The surface that the binder covered on methionine aminopeptidase from Aurantimonas centred on a proline-containing loop, bordered by a helix, by largely hydrophobic strand residues and by the acidic N-terminal segment. The target sequence, which may represent one domain of the protein, was: MTDDEAAAEERNETLIAERGERAIYRFESKKPDGIWLTMYRGQDRIRMPDGRDIEAPAHPTFASEDQAREWLDARED

The starting binder was an antibody Fv: VH: QVQLVQSGAEVKKPGASVKVSCKASGYTFTSYVMHWVRQAPGQGLEWMGYILPKYDYTKYNEKFKGKATMTSDTSASTAYMELSSLRSDDTAVYYCARSSVINFSLDYWGQGTTVTVSS VL: DIVMTQSPSTLSASVGDRVTITCKASQSIYINLAWYQQKPGKAPKLLISDAFILASGVPSRFSGSGSGTEFTLTISSLQPDDFATYFCQQYFRNTVTFGQGTKLEIK

Backbone model:
């Protein structure tokens, strides 16, 4: 989609680990200067009022695998 | 091109309600999140909540529960925010703003709708 | 709630100066922070996402840094067009909180 082409370019999304309803991924994001940065993203699921589980919006982003693993291991309220 | 066009300015008396619209164009409306942000005169930005039109799912800043109601009409690519029981301290500019589902940075903003509540 | 605190509240500087605006979070938000520029009577404009990723069309004199609880926005050589109010924003836990803003005044 053309409006998605205006967003930061991403590639090489790879599952790193899962724990319960959470997962962490490694990916690369292209900066405007053309340099690719390795970054990490968490993914979570939420229960809809109609009973469906969906991916939670606002996937947290991390600068290092250690940060992503810290998030994966943290207890939720 | 992505564009968010809001309804015009409103002048209201205390106790009334107002419904602000935000018409989206240039992208797939149901693939993104619509946020509402207010700015009282001379003040900073205050997040009110969002709607996820694909699922008709809303999340409100606790401060605005009972004050604001967010809805959308996917066939019209339009988001709405209704404010009830208006008070003078509800006077502000109200913005709609878009984010992806994944990242809640707000990449496109409406022009703002001024709501003035005069006693 | 995650509280975002900006400093300074007002900053006066001359064209050509290097300016730095700081944003502090009440708890770690990792890199889930954005910066916005707002001119009077206009909607905010996204400058930076994920603490350091410049938005499309934003001049390279703008840069962001930080992780965890402390973040900075830097303008390497201030231009007249940069006279505005700047806001930081967190988006770590399915909510949004803005800093109170920094008004950048050009002498």
């Amino acid at each position: 989609m053309t409006d998605d082409e205006a967003a930061a370019e991403e590639r090489n999304e790879t599952l790193i680990a899962e724990r319960g309803e959470r997962a962490i991924y490694r990916f690369e994001s292209k900066k405007p200067d053309g340099i690719w940065l390795t970054m990490y993203r968490g993914q979570d699921r939420i229960r809809m009022p109609d009973g469906r589980d969906i991916e939670a919006p606002a996937h947290p982003t991390f600068a290092s695998e250690d940060q992503a693993r810290e998030w994966l291991d943290a207890r939720e309220d | 091109q992505v564009q968010l066009v809001q309804s015009g300015a409103e002048v209201k008396k205390p106790g009334a309600s107002v419904k602000v619209s935000c018409k989206a164009s240039g992208y797939t409306f149901t693939s993104y999140v619509m946020h509402w942000v207010r700015q009282a005169p001379g003040q900073g930005l205050e997040w009110m909540g969002y709607i996820l039109p694909k699922y008709d799912y809303t999340k409100y800043n606790e401060k605005f529960k009972g004050k604001a109601t967010m809805t959308s009409d996917t066939s019209a690519s339009t988001a709405y925010m209704e404010l009830s029981s208006l008070r003078s301290d509800d006077t502000a500019v109200y913005y709609c703003a878009r984010s992806s589902v994944i990242n809640f940075s707000l990449d496109y903003w409406g022009q703002g709708t001024t709501v003035t509540v005069s006693s | 709630d995650i509280v975002m605190t900006q400093s300074p509240s007002t900053l006066s500087a001359s064209v050509g100066d290097r300016v730095t605006i700081t944003c502090k979070a009440s708890q770690s938000i990792y890199i889930n922070l954005a910066w916005y520029q707002q001119k009077p009577g206009k909607a905010p404009k996204l400058l930076i996402s994920d603490a350091f990723i410049l938005a499309s069309g934003v001049p390279s004199r703008f840069s962001g840094s930080g992780s965890g609880t402390e973040f900075t926005l830097t303008i390497s050589s201030l231009q007249p067009d940069d006279f505005a109010t700047y806001f930081c924003q967190q988006y770590f836990r399915n909510t949004v909180t803005f800093g109170q803003g920094t008004k950048l005044e050009i002498k």

All structures and binding effects described here were computed, and none was measured experimentally. Heavy- and light-chain residues carry the prefixes H: and L: and are numbered sequentially along each chain; target residues have no prefix.

In the starting model, which served as the first lead, CDR-H3, CDR-L1 and CDR-L3 lay along the loop from Pro57 to Ala63. CDR-H2 covered Met48, Arg52 and Ile54, while CDR-L2 met Pro32, Leu37 and Met39.

## Trial 1: CDR-H2 and CDR-H3

H:Tyr50His/H:Val101Leu was predicted to be neutral and was not kept. Histidine gave up the tyrosine's packing against Pro57, whereas leucine preserved both the valine's contact with that proline and its backbone hydrogen bond to Ala58. The tyrosine contact therefore seemed dispensable, unless leucine compensated.

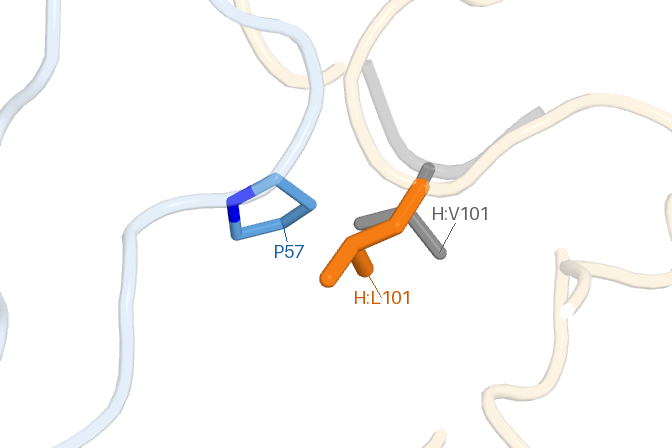
H:Val101Leu beside Pro57, with the old side chain in gray, the new one in orange and the target in blue. Dashes in these pictures mark polar contacts in a single prediction; only those that persist from model to model count as bonds in the text.

## Trial 2: CDR-L1

L:Ile31Val scored level with the current lead and was set aside. Valine still rested on Thr61 and Phe62 but no longer reached Ala63, suggesting that a smaller aliphatic group sufficed.

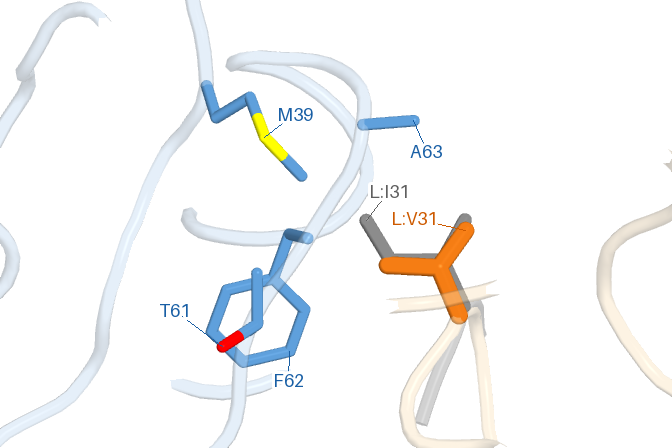
L:Ile31Val with Met39, Thr61, Phe62 and Ala63.

## Trial 3: CDR-H1 and CDR-L2

H:Tyr32Lys/L:Ile53His left predicted binding about the same, and the current lead stood. Both original residues only grazed the target. Lysine hydrogen-bonded to the Asp3 backbone and histidine packed against Ala8 and Lys31, but H:Tyr55 lost Arg52 and L:Asp50 lost Thr61, perhaps cancelling the gains.

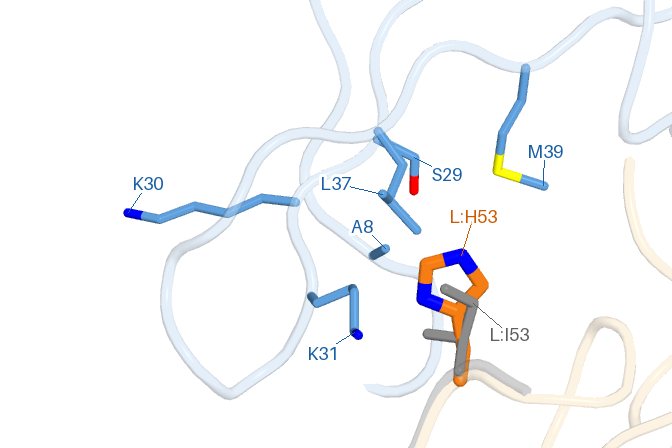
L:Ile53His among Ala8, Ser29, Lys31, Leu37 and Met39.

## Trial 4: CDR-H2 and CDR-L3

H:Tyr55Ser/L:Asn94Tyr was predicted to be neutral and was not adopted. Serine exchanged the ring's packing over Met48, Arg52 and Ile54 for a backbone hydrogen bond to Arg52. L:Tyr94, replacing a marginally engaged asparagine, hydrogen-bonded to Asp44 and lay against Ala56, which may have offset the lost hydrophobic surface.

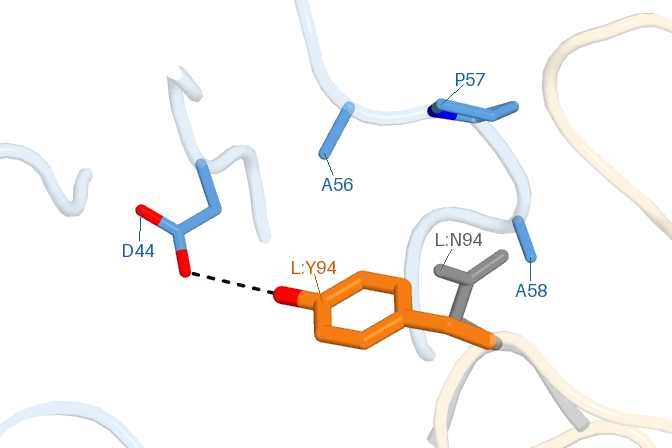
L:Asn94Tyr with Asp44, Ala56, Pro57 and Ala58.

## Trial 5: CDR-L1 and CDR-L3

L:Tyr30Ile/L:Ile31Val/L:Arg93His scored below the current lead and was discarded. The variant could not be placed reliably on the target, so its contacts were unknown. L:Tyr30 had packed against Phe62 and Gln67 and made a hydrogen bond to Glu70 that an isoleucine side chain cannot form. Its loss was the likeliest cause, since valine alone had been tolerated and L:Arg93 had no stable contact.

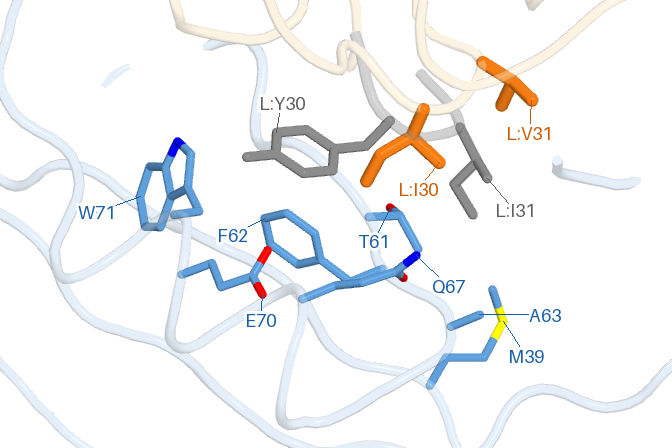
L:Tyr30Ile/L:Ile31Val near Thr61, Phe62, Gln67, Glu70 and Trp71.

## Trial 6: CDR-H3, CDR-L1 and CDR-L2

H:Ile102Thr/L:Ile31Leu/L:Ile53Lys scored on a par with the current lead and was not retained. Threonine kept the backbone hydrogen bond to His59 but lost the packing against Arg41. Leucine preserved the isoleucine's contacts and added a backbone hydrogen bond to Thr61. Lysine formed a salt bridge with Glu10 and a hydrogen bond to Ser29, although its proximity to the positive Arg41 may have limited the return.

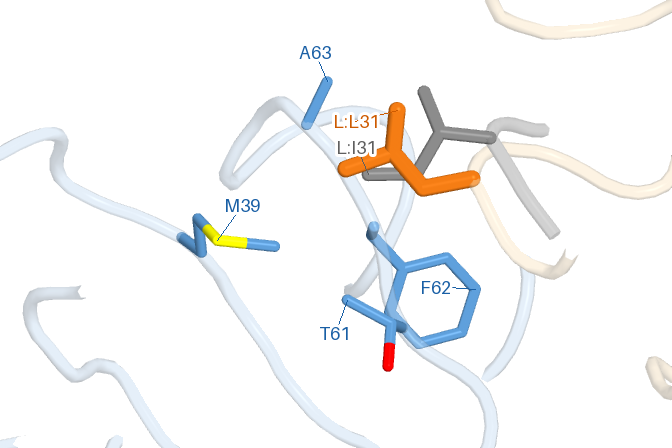
L:Ile31Leu beside Met39, Thr61, Phe62 and Ala63.

## Trial 7: CDR-H3

H:Asp107Gln was predicted to improve binding, and the variant became the current lead. Aspartate had made no persistent contact and glutamine only brushed Asp4, so direct contacts did not explain the gain. Removing a negative charge near the acidic N-terminus may have eased repulsion.

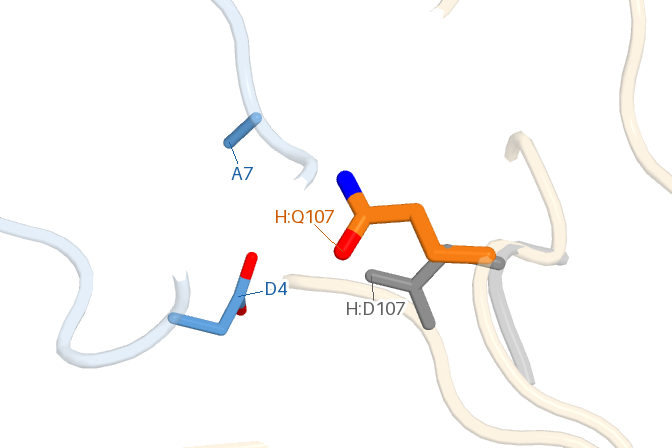
H:Asp107Gln with Asp4 and Ala7.

## Trial 8: CDR-L1

With L:Ile31Ser, predicted binding was much weaker, and the mutation was rejected. No dependable model of the complex emerged. Small, polar serine presumably could not replace the packing against Thr61 and Phe62 that isoleucine, valine and leucine had each supplied.

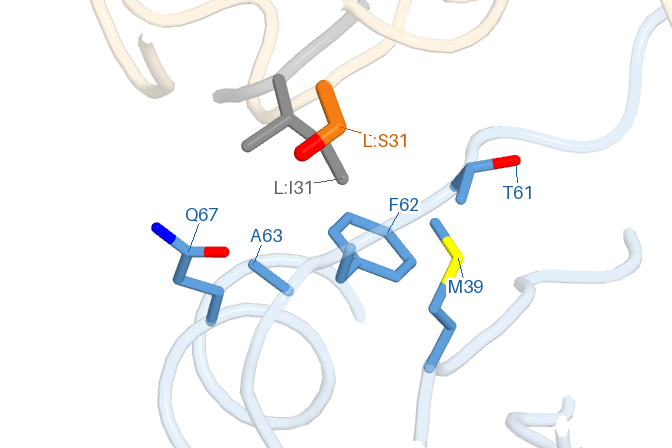
L:Ile31Ser with Met39, Thr61, Phe62, Ala63 and Gln67.

## Trial 9: CDR-H3 and CDR-L1

H:Gln107Tyr/L:Tyr30Asn/L:Ile31Val was expected to hurt binding and was dropped. Asparagine retained Phe62 but lost Gln67 and Glu70, valine only skimmed Met39 and Thr61, and H:Tyr107 found no lasting partner. L:Ser67 and L:Phe92 also released Gln67 and Trp71, respectively. Despite new heavy-chain contacts elsewhere, this suggested a loosened hold on the helix, though no single mutation could be blamed.

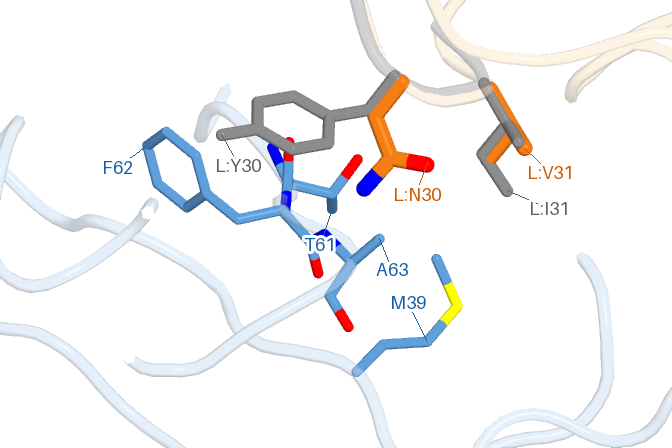
L:Tyr30Asn/L:Ile31Val near Met39, Thr61, Phe62 and Ala63, with the old binder superposed on the new pose.

## Trial 10: CDR-H3, CDR-L2 and CDR-L3

H:Ile102Lys/L:Ile53Arg/L:Thr95Pro was predicted to be beneficial, and all three mutations were carried forward. Where isoleucine had made glancing contacts, arginine formed a salt bridge with Glu10, hydrogen-bonded to Ser29 and packed against Met39. Lysine kept the backbone hydrogen bond to His59, and L:95 made no stable contact before or after. Both new cations lay near Arg41, a repulsion that was apparently affordable. Arginine was a plausible contributor but was not tested alone, and lysine had made the same polar contacts in trial 6 without a net gain.

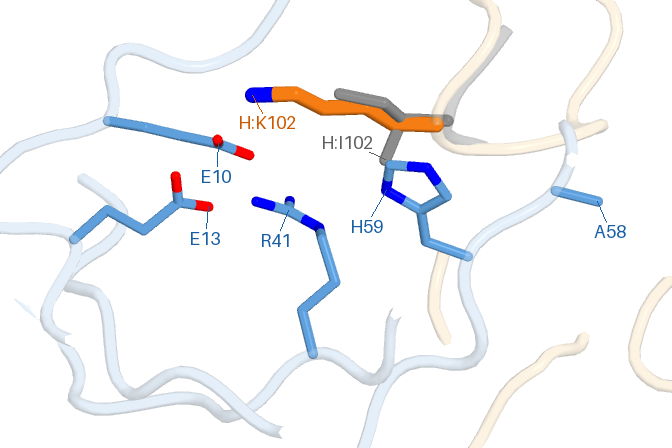
H:Ile102Lys among Glu10, Glu13, Arg41, Ala58 and His59.

## Trial 11: CDR-H2

H:Lys54Glu was predicted to be neutral and was not kept. Neither residue engaged the target, which probably explained the indifference to charge reversal.

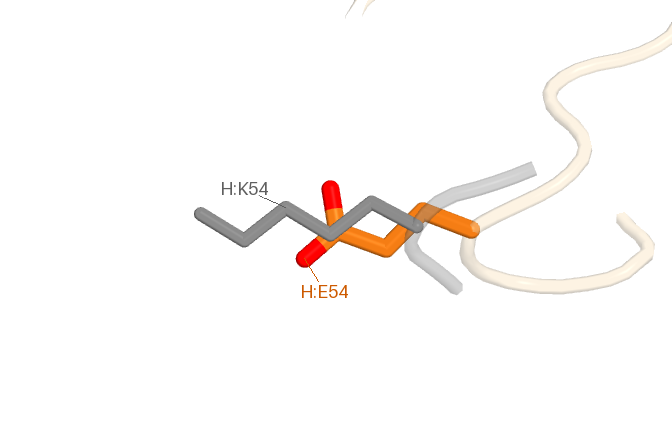
H:Lys54Glu, with no target residue near enough to draw.

## Trial 12: CDR-H1

H:Met34Ile scored about the same as the current lead and was set aside. One hydrophobic side chain replaced another, and neither made a sustained target contact.

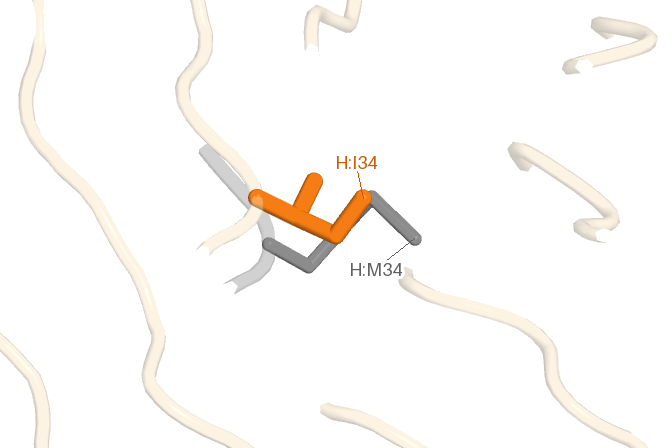
H:Met34Ile, with no target residue within drawing range.

## Trial 13: CDR-H1 and CDR-L1

H:Tyr32Gln/L:Ile31His was predicted to impair binding and was rejected. In the current lead, H:Tyr32 packed against Asp3 and hydrogen-bonded to the Asp4 backbone; glutamine scarcely reached either. Histidine gained hydrogen bonds to Thr61 and contact with Met39 but lost Ala63, while L:Asp50 lost its packing against Met39 and Thr61, and L:Phe52 against Leu37. The imidazole may have displaced CDR-L2, although the two mutations' effects could not be separated.

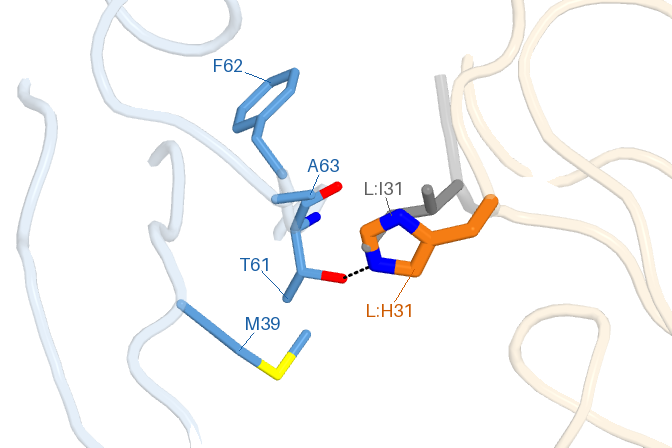
L:Ile31His with Met39, Thr61, Phe62 and Ala63.

## Trial 14: CDR-H1

H:Tyr32Phe left predicted binding essentially unchanged and was not adopted. The ring still lay against Asp3, while the hydrogen bond to Asp4 disappeared, implying that the hydroxyl contributed little.

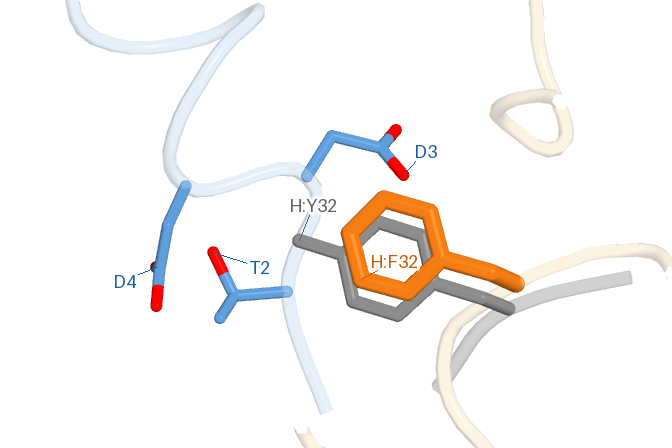
H:Tyr32Phe beside Thr2, Asp3 and Asp4.

## Trial 15: CDR-H1 and CDR-H2

H:Tyr27Glu/H:Tyr55Trp was predicted to be neutral, so the current lead remained. H:Tyr27 no longer held its initial contact with Asp3, and glutamate found no partner. Tryptophan kept Met48 and Ile54 and added Arg52, but the larger ring brought no evident advantage.

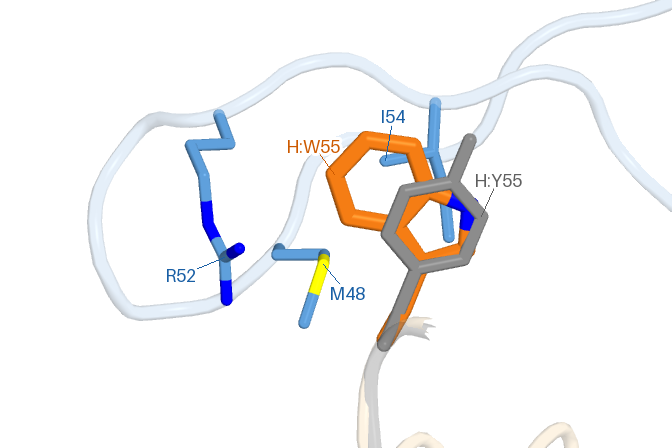
H:Tyr55Trp with Met48, Arg52 and Ile54.

## Trial 16: CDR-H2 and CDR-H3

H:Tyr57Leu/H:Ser100Leu scored above the current lead and replaced it. H:Leu57 stayed on Met48 while trading Ile46 and Pro49 for Pro57, a suitable nonpolar partner. H:Leu100 packed against Thr2 and Glu5, where serine had made no stable contact, and H:Val101 regained the Pro57 contact lost in trial 10. Either leucine, or both, could have produced the gain.

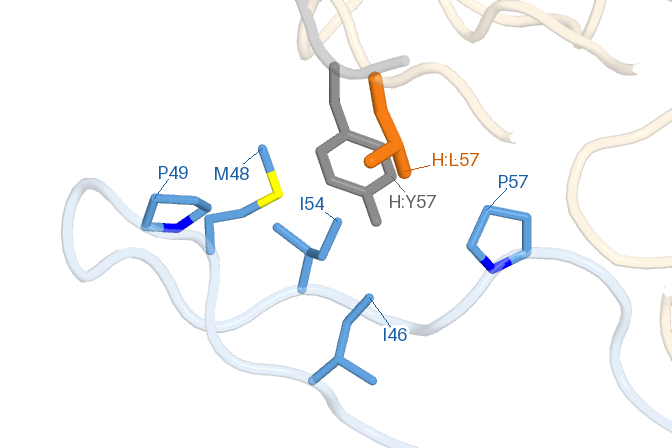
H:Tyr57Leu among Ile46, Met48, Pro49, Ile54 and Pro57.

## Trial 17: CDR-H3

With H:Val101Gly, predicted binding was stronger, and the mutation was retained. Glycine surrendered both the Pro57 packing and the backbone hydrogen bond to Ala58. The neighbouring H:Lys102, however, gained a salt bridge with Glu13 and a further backbone hydrogen bond to His59. Glycine's flexibility plausibly let the loop adopt a shape that positioned the lysine better.

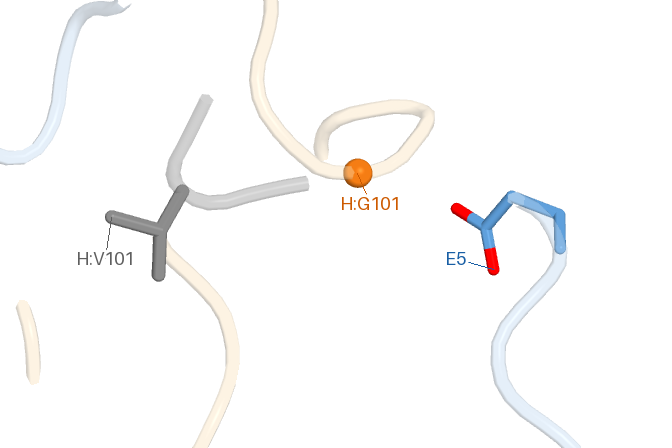
H:Val101Gly near Glu5, with the old binder superposed on the new pose.

## The resulting design

The best design carried H:Tyr57Leu/H:Ser100Leu/H:Val101Gly/H:Ile102Lys/H:Asp107Gln/L:Ile53Arg/L:Thr95Pro. It scored far above the starting Fv, and its interface was modelled with confidence. Its sequence was: VH: QVQLVQSGAEVKKPGASVKVSCKASGYTFTSYVMHWVRQAPGQGLEWMGYILPKYDLTKYNEKFKGKATMTSDTSASTAYMELSSLRSDDTAVYYCARSLGKNFSLQYWGQGTTVTVSS VL: DIVMTQSPSTLSASVGDRVTITCKASQSIYINLAWYQQKPGKAPKLLISDAFRLASGVPSRFSGSGSGTEFTLTISSLQPDDFATYFCQQYFRNPVTFGQGTKLEIK

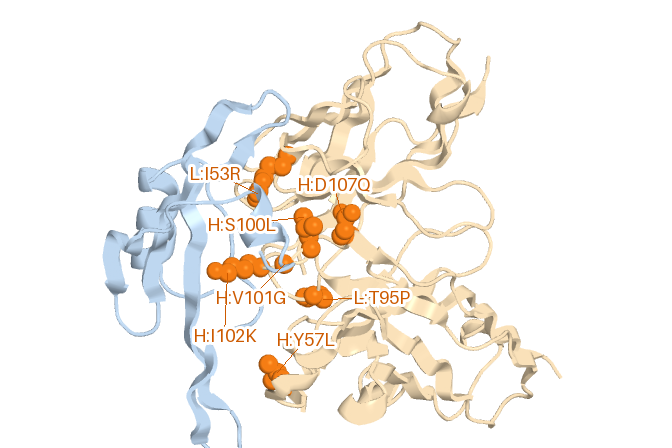
The final complex, with the target in pale blue, the binder in pale orange and side chains that differ from the start as orange spheres.

## What the predictions favoured

The predictions favoured an intact CDR-L1 against Thr61, Phe62 and the adjoining helix. This meant an aliphatic residue at L:31 and probably tyrosine at L:30, whose replacements were only tested in combination. L:Asn32, L:Phe92 and H:Phe104 also held the central loop, and L:Asp50 and L:Phe52 the nearby strand, but none was varied.

Around that core, the preferred designs complemented the target's acidic N-terminal region, with L:Arg53 reaching Glu10, H:Lys102 reaching Glu13 once glycine preceded it, and neutral glutamine replacing aspartate at H:107. Leucines at H:57 and H:100 were favoured as a pair, although only H:Leu57, on Met48 and Pro57, featured in the final interface. H:55 tolerated both small and large side chains in the combinations tried, and changes at H:34 and H:54 were predicted to matter little.

The predictions argued most clearly against serine at L:31, and more tentatively against histidine there or loss of the L:30 tyrosine. Extra contacts alone were a poor guide, since several variants added them without a predicted gain, often while losing others.